The target is small ribosomal subunit protein bS20 from a Gemmatimonadota bacterium.

Target sequence: MPQIKSAKKRQRQTESRTLRNKEHRSQLRSAIKKVRGAATKDEATAALKQAEVLIDRAAGKNLIHRNAANRQKSRLHKAVTNKA

Starting antibody Fv, numbered sequentially along each chain: VH: EVKLVESGGGLVQPGGSLRLSCATSGFTFSNADMAWVRQPPGKALEWLAFIGPYSSGGTTDYSASVKGRFTISRDNSQSILYLQMNTLRAEDSATYYCAREGNDDDGLAYWGQGTLVTVSA VL: QVLMTQTPLSLPVSLGDQASISCRSSQSLLKYEFFITFEWYLQKPGQSPKLLIYKISNRASGVPDRFSGSGSGTDFTLKISRVEAEDLGVYYCFQSTLSTDTFGGGTKLEIK

Predicted structure:
């Protein structure tokens, strides 16, 4: 099998993607927590914009399914709208 | 006080069409995620479709069993959810429920009483 | 499509017994742990379904603490610590975490 070098390259690329994906998930989790934990509607609204960007980015990278991403954006918007 | 009332069910021939309505009150309909779920007599619940608020992009999604034949829609001015059902088949015979998601990822927290659709020749 | 498999299909019990109902998804839900939308519903005879548990383990408003949910990944469980007559009916699990929403096939809780 003349692909021993190719297999090592694929392994390094997979490990790098796994690390970047973990970082994206951590950023996304933090952004969602910021929206839901905001004390006021104004704070939640500001945080929502960033969370939506990260959700859309994650869907574009296939880290989450597009329907799941759309569903989560809808749920976050509803959470913000219902804050006092 | 949240109220969901389905209507528009009835007897229809295969290949026919029906439009179901879900009249809503007791909440701000324009901000709600809404769904349709059906249950054939004596059988399990089957999720069919959802529609999100227009402020979140108005996204829809469908189960494979109805995609291309059924269309979920909403009229925010009247606070009514719709299901347009085309190309009906005997397998579509069921009680159809309107449901609303809760405000904080609470699942399908509110359900209507259902409307019966019977598809037979 | 995500398949949700419930066991058992029928669960005969005596009042006061503990009951346990399992739901297995064909795909892991762990990937989206911060989005988890997994619920249990009860449908009593002649009634519409009613939300019992959301986000795996949170009881909906008005649900007694004898109901508890647990699980992760592919395996989820609903437990009823002491079954009462009002608990009888069909239980459904539901996921809306993955690309399409899916109910389980149901578990009928009935008197032995």
């Amino acid at each position: 099998m003349p692909q021993i070098k190719s297999a090592k390259k694929r392994q390094r690329q997979t490990e790098s993607r796994t690390l970047r994906n973990k970082e994206h998930r951590s950023q996304l989790r933090s952004a969602i927590k910021k929206v839901r934990g905001a004390a006021t509607k104004d704070e939640a609204t500001a945080a929502l914009k960033q969370a939506e960007v990260l959700i859309d980015r994650a869907a574009g990278k296939n880290l989450i399914h597009r329907n799941a991403a759309n569903r989560q954006k809808s749920r976050l918007h509803k959470a913000v709208t219902n804050k006092a | 006080e949240v109220k969901l009332v389905e209507s528009g069910g009835g007897l229809v021939q295969p290949g026919g069409s029906l439009r179901l309505s879900c009249a809503t009150s007791g909440f701000t309909f324009s901000n709600a995620d809404m769904a349709w779920v059906r249950q054939p007599p004596g059988k399990a619940l089957e999720w069919l479709a959802f529609i999100g608020p227009y402020s979140s992009g108005g996204t829809t999604d469908y189960s494979a069993s109805v995609k291309g034949r059924f269309t979920i829609s909403r009229d925010n001015s009247q606070s009514i959810l719709y299901l347009q059902m085309n190309t009906l088949r005997a397998e579509d015979s069921a009680t159809y429920y309107c449901a609303r998601e809760g405000n904080d990822d609470d699942g399908l927290a509110y359900w209507g009483q259902g409307t019966l659709v019977t598809v037979s020749a | 499509q995500v398949l949700m498999t419930q066991t058992p299909l029928s669960l005969p019990v005596s009042l006061g017994d503990q009951a346990s109902i399992s739901c297995r998804s064909s795909q892991s839900l762990l990937k989206y742990e911060f989005f988890i939308t997994f619920e249990w519903y009860l449908q009593k005879p002649g009634q519409s379904p009613k939300l019992l548990i959301y986000k795996i383990s949170n009881r909906a408003s008005g649900v007694p603490d004898r109901f508890s949910g647990s699980g992760s990944g592919t395996d989820f469980t609903l437990k009823i610590s002491r079954v009462e007559a009002e608990d009888l009916g069909v239980y459904y699990c539901f996921q809306s975490t993955l690309s399409t929403d899916t109910f389980g096939g149901g578990t009928k809780l009935e008197i032995k």

All structures and outcomes here come from comparing computed models, not from measurements.

## Step 1: VL F34R

Problem: Does the VL F34R variant lose affinity for the target?

Solution: Yes, predicted affinity drops, and the start remains the working design. In CDR-L1, VL F34 lies against target L28, R29 and I32. With arginine, the model finds no reliable binding pose. A positive charge probably suits neither the two hydrophobic residues nor the arginine between them.

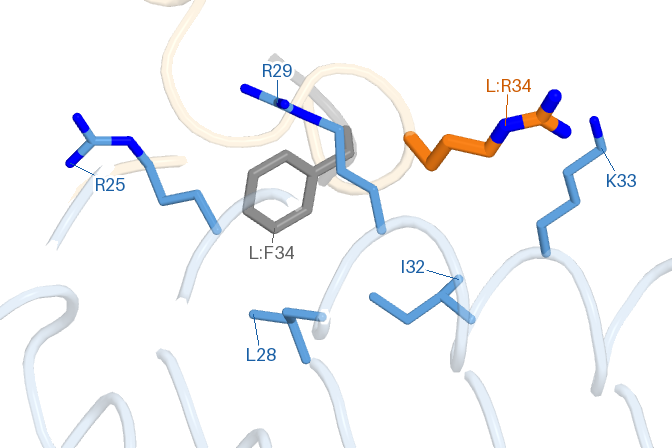
VL F34R, with the old side chain gray, the new one orange, and target residues including L28, R29 and I32 blue. In every panel, a dashed line is a polar contact in that particular model; the description keeps to bonds found in a majority of the models.

## Step 2: VH D104Y and VL S99D

Problem: Is binding preserved with VH D104Y and VL S99D together?

Solution: No, predicted binding is reduced, and the pair is dropped. Beforehand, VH D104 in CDR-H3 has no stable contact, while VL S99 in CDR-L3 rests against target H65. The mutant complex is too uncertain to show which mutation is responsible.

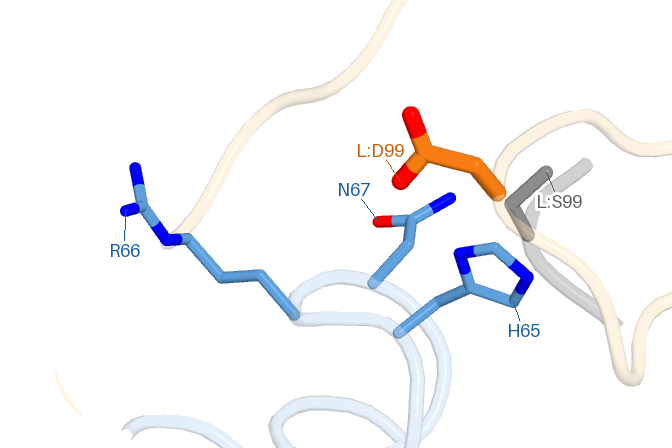
VL S99D with target H65, R66 and N67.

## Step 3: VH D33S

Problem: Does VH D33S do anything to binding at all?

Solution: Not really: it is predicted to be neutral and is not kept. Serine preserves this CDR-H1 position's hydrogen bond to target S74 but gives up the salt bridge to target K78, suggesting that the charge is dispensable here.

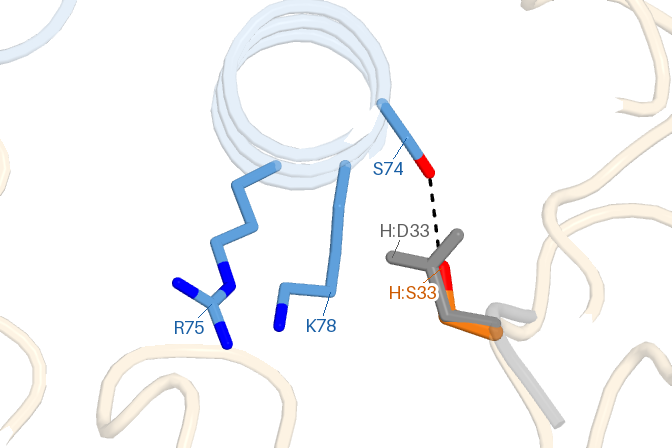
VH D33S with target S74, R75 and K78.

## Step 4: VH N31Y

Problem: Is VH N31Y positive, negative or null for affinity?

Solution: Most likely negative, by the prediction, so asparagine stays. VH N31 in CDR-H1 sits against target T81, whereas the tyrosine variant cannot be placed with confidence. The ring may be too bulky for this spot.

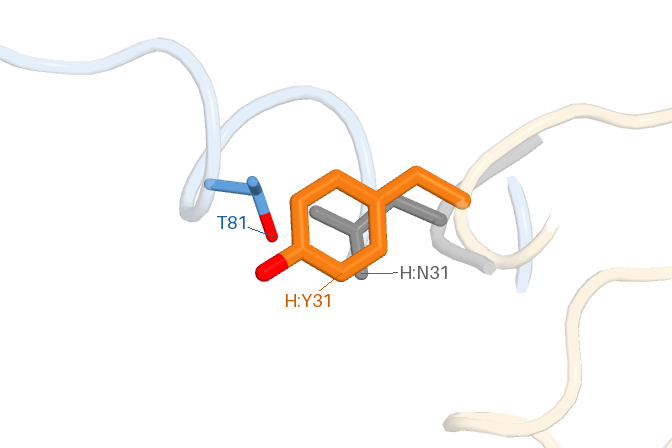
VH N31Y with target T81.

## Step 5: VL E33D

Problem: Does VL E33D cost affinity?

Solution: No, predicted affinity is preserved, and the working design is unchanged. Both acids form a salt bridge from CDR-L1 to target R29, so the shorter reach appears sufficient.

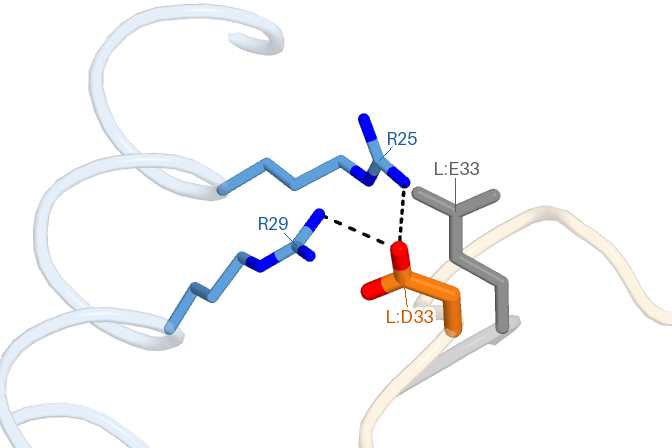
VL E33D with target R25 and R29.

## Step 6: VH D33N, S55A and N103D

Problem: Is binding preserved with VH D33N, S55A and N103D?

Solution: Preserved and greatly improved in the prediction, so all three join the working design. VH N33 keeps the hydrogen bond to target S74 but loses the salt bridge to K78. In CDR-H2, VH A55 hydrogen-bonds to target H77 through backbone, while VH S56 loses contact with target S74.

In CDR-H3, VH N103 packs against and hydrogen-bonds to target N82, whereas aspartate only grazes K78 and N82. Nearby, however, VH D106 gains salt bridges to target R36 and K78. The loop may settle better against this basic surface, though no single mutation can take the credit.

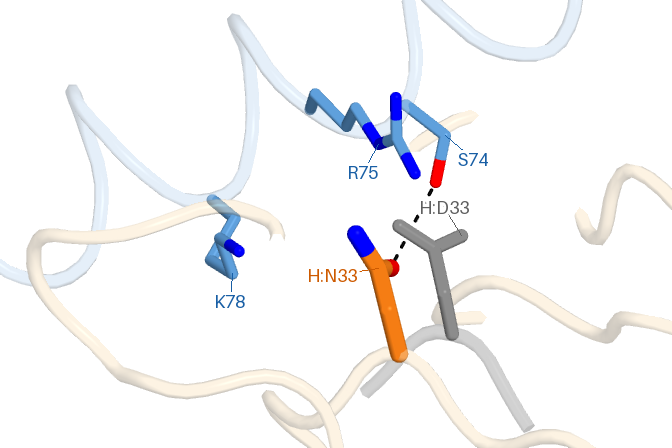
VH D33N with target S74, R75 and K78.

## Step 7: VL S99D

Problem: Does VL S99D alone change binding?

Solution: Yes, it strengthens predicted binding and is kept. Aspartate rests against target H65 as serine does, while VL E33 and T37 lose packing against target R29 and R75, respectively. These contacts do not explain the gain, although extra negative charge may suit so basic a target.

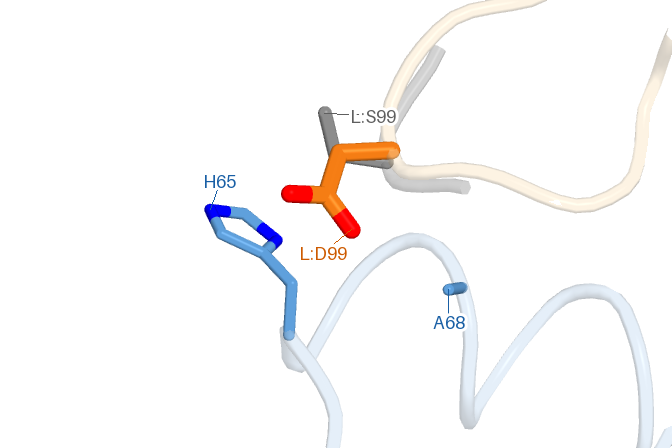
VL S99D with target H65 and A68.

## Step 8: VH D104Y

Problem: How does VH D104Y rate for affinity: positive, negative or null?

Solution: Most likely null in the model, so it is left out. Unlike aspartate, tyrosine reaches target N82, and VL Y32 gains packing against target L63, to no clear benefit. Both mutations from step 2 are now present without harm, suggesting that their effect depends on the surrounding sequence.

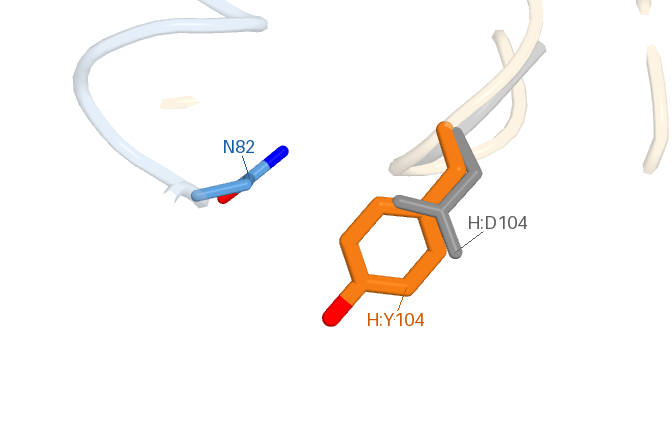
VH D104Y with target N82.

## Step 9: VH P53L and VL D101P

Problem: Does the variant with VH P53L and VL D101P lose affinity?

Solution: No, it gains predicted affinity, and both mutations carry forward. In CDR-H2, VH P53 only brushes target S74. Leucine lies against target H77 and K78 and adds a backbone hydrogen bond to S74, which VH S56 also touches again.

In CDR-L3, VL D101P trades a salt bridge with target R71 for packing against it. A closer fit along the helix may outweigh the lost charge pair, but neither mutation is tested alone.

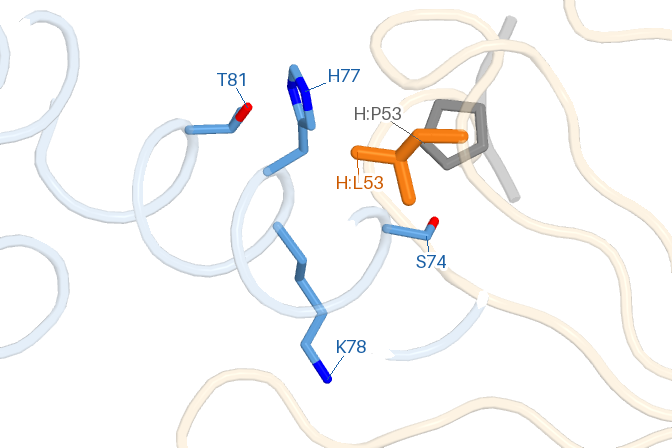
VH P53L with target S74, H77, K78 and T81.

## Step 10: VH D104Y and VL T97L

Problem: Does binding hold up with VH D104Y and VL T97L?

Solution: Yes, predicted binding is essentially preserved, and neither is adopted. The tyrosine only skims target N82, and VL 97 in CDR-L3 stays at the fringe of target A68, R71 and Q72 with either side chain. VL K31 also meets target R25, bringing two positive charges close.

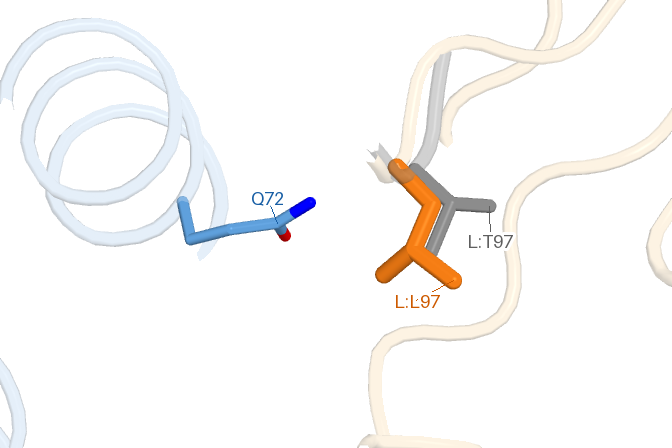
VL T97L with target Q72.

## Step 11: VL T97L

Problem: Does VL T97L do anything by itself?

Solution: Not really: the prediction is neutral, so threonine stays. Leucine again makes only glancing contact. Elsewhere, VL Y32 gains packing against target R25 and L28, and VL T37 against target R75, while VL F34 loses target R25. These shifts bring no evident net benefit.

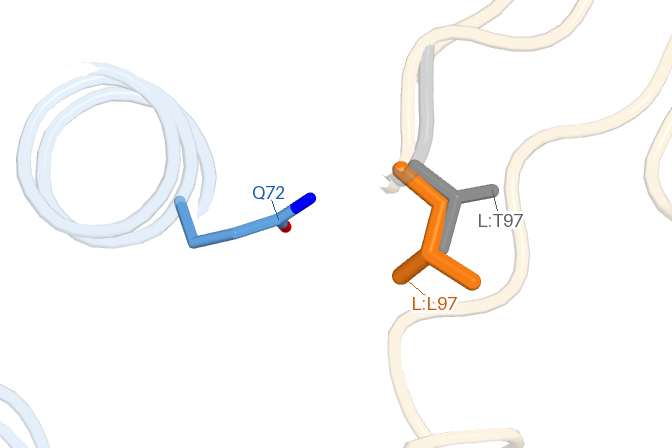
VL T97L with target Q72.

## Step 12: VH G52E and VL D99W

Problem: Are VH G52E and VL D99W together positive, negative or null for affinity?

Solution: Most likely negative, the model says, and both are discarded. In CDR-H2, glutamate presses against target S74, which glycine hardly reaches, while VH N33 and F50 lose their packing there. Tryptophan keeps contact with target H65 and adds N67, but the backbone hydrogen bond that VL D99 now makes to target R71 disappears, as does the bond from VH D61 to target N67. Either larger side chain could be crowding its neighbors.

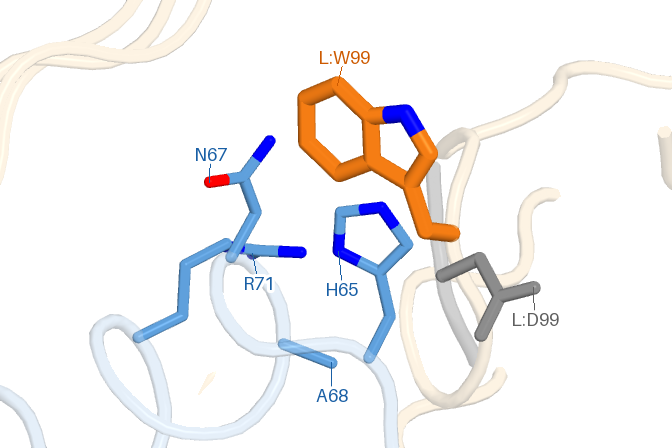
VL D99W with target H65, N67, A68 and R71.

## Step 13: VL L30S, I56V and T97L

Problem: Do VL L30S, I56V and T97L cost affinity?

Solution: No, computed affinity holds, and none is kept. VL 30 in CDR-L1 and VL 56 in CDR-L2 have no lasting target contact before or after, and VL 97 remains marginal, which probably explains the tolerance. VL F34 again loses contact with target R25.

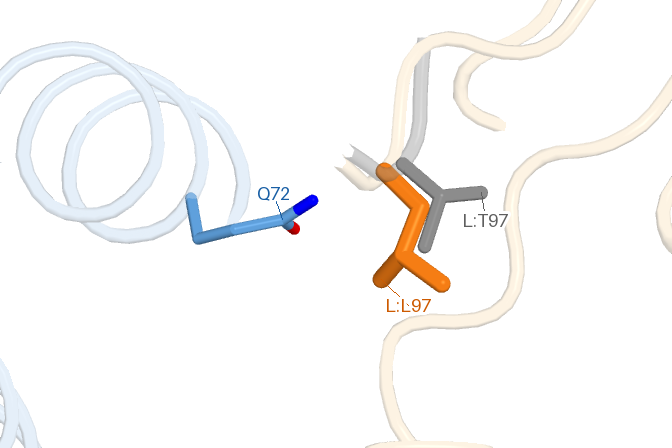
VL T97L with target Q72.

## Step 14: VH F50L

Problem: Is binding preserved in the VH F50L variant?

Solution: Yes, it is essentially preserved in the model, and phenylalanine stays. This CDR-H2 ring covers target R71 and S74. Leucine retains only R71, while VH A55 regains a backbone hydrogen bond to target H77. A smaller hydrophobic side chain seems adequate.

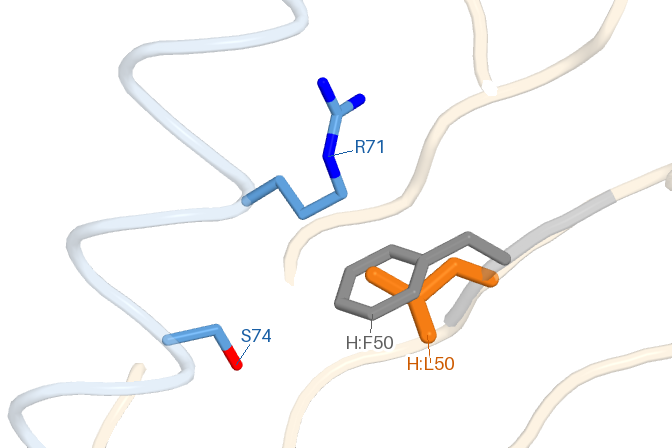
VH F50L with target R71 and S74.

## Step 15: VH A55Q

Problem: Does VH A55Q affect binding at all?

Solution: Not really: it is computed to be neutral and is not adopted. Glutamine lies against target H77, which alanine scarcely touches in the working design. The added contact may be offset by the cost of ordering a flexible side chain.

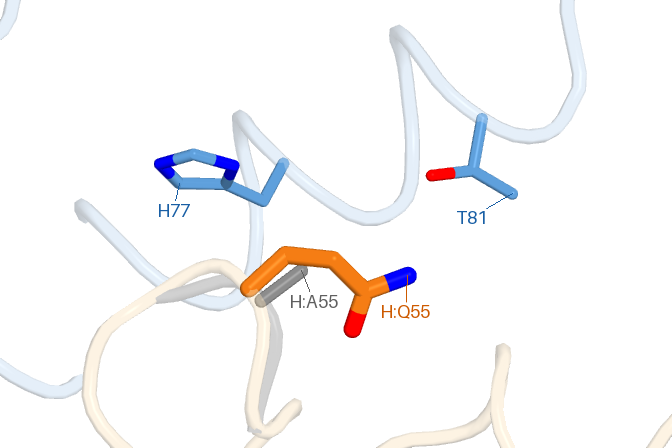
VH A55Q with target H77 and T81.

## What this target wants

The best design comes from step 9 and is predicted to bind far better than the start. It carries VH D33N, P53L, S55A and N103D, plus VL S99D and D101P.

Final sequence: VH: EVKLVESGGGLVQPGGSLRLSCATSGFTFSNANMAWVRQPPGKALEWLAFIGLYASGGTTDYSASVKGRFTISRDNSQSILYLQMNTLRAEDSATYYCAREGDDDDGLAYWGQGTLVTVSA VL: QVLMTQTPLSLPVSLGDQASISCRSSQSLLKYEFFITFEWYLQKPGQSPKLLIYKISNRASGVPDRFSGSGSGTDFTLKISRVEAEDLGVYYCFQSTLDTPTFGGGTKLEIK

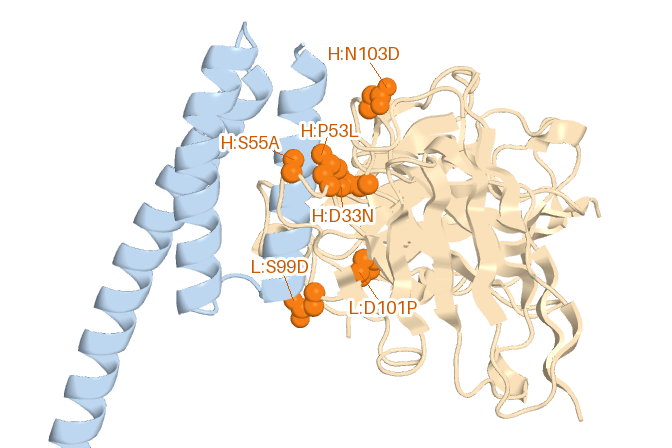
The final complex, with the target pale blue, the binder pale orange, and side chains that differ from the start as orange spheres.

The predictions favor acidic side chains facing the target's basic helices: VH E101 and D106 against target R36, R75 and K78, and either acid at VL 33 against target R29. Aspartate is also favored at VL 99, beside target H65. Not every salt bridge is needed, since serine or asparagine at VH 33 suffices to hydrogen-bond to target S74.

They also favor hydrophobic packing, with VL F34 and F35 covering the patch around target L28, I32 and I64, and phenylalanine or leucine at VH 50 against target R71. VH L53, on target H77 and K78, is favored together with VL P101, on target R71.

The models argue against arginine at VL 34, tyrosine at VH 31, and the bulky pairing of VH E52 with VL W99. Enlarging side chains at the fringe, as tried at VH 55, VH 104 and VL 97, brings no predicted gain.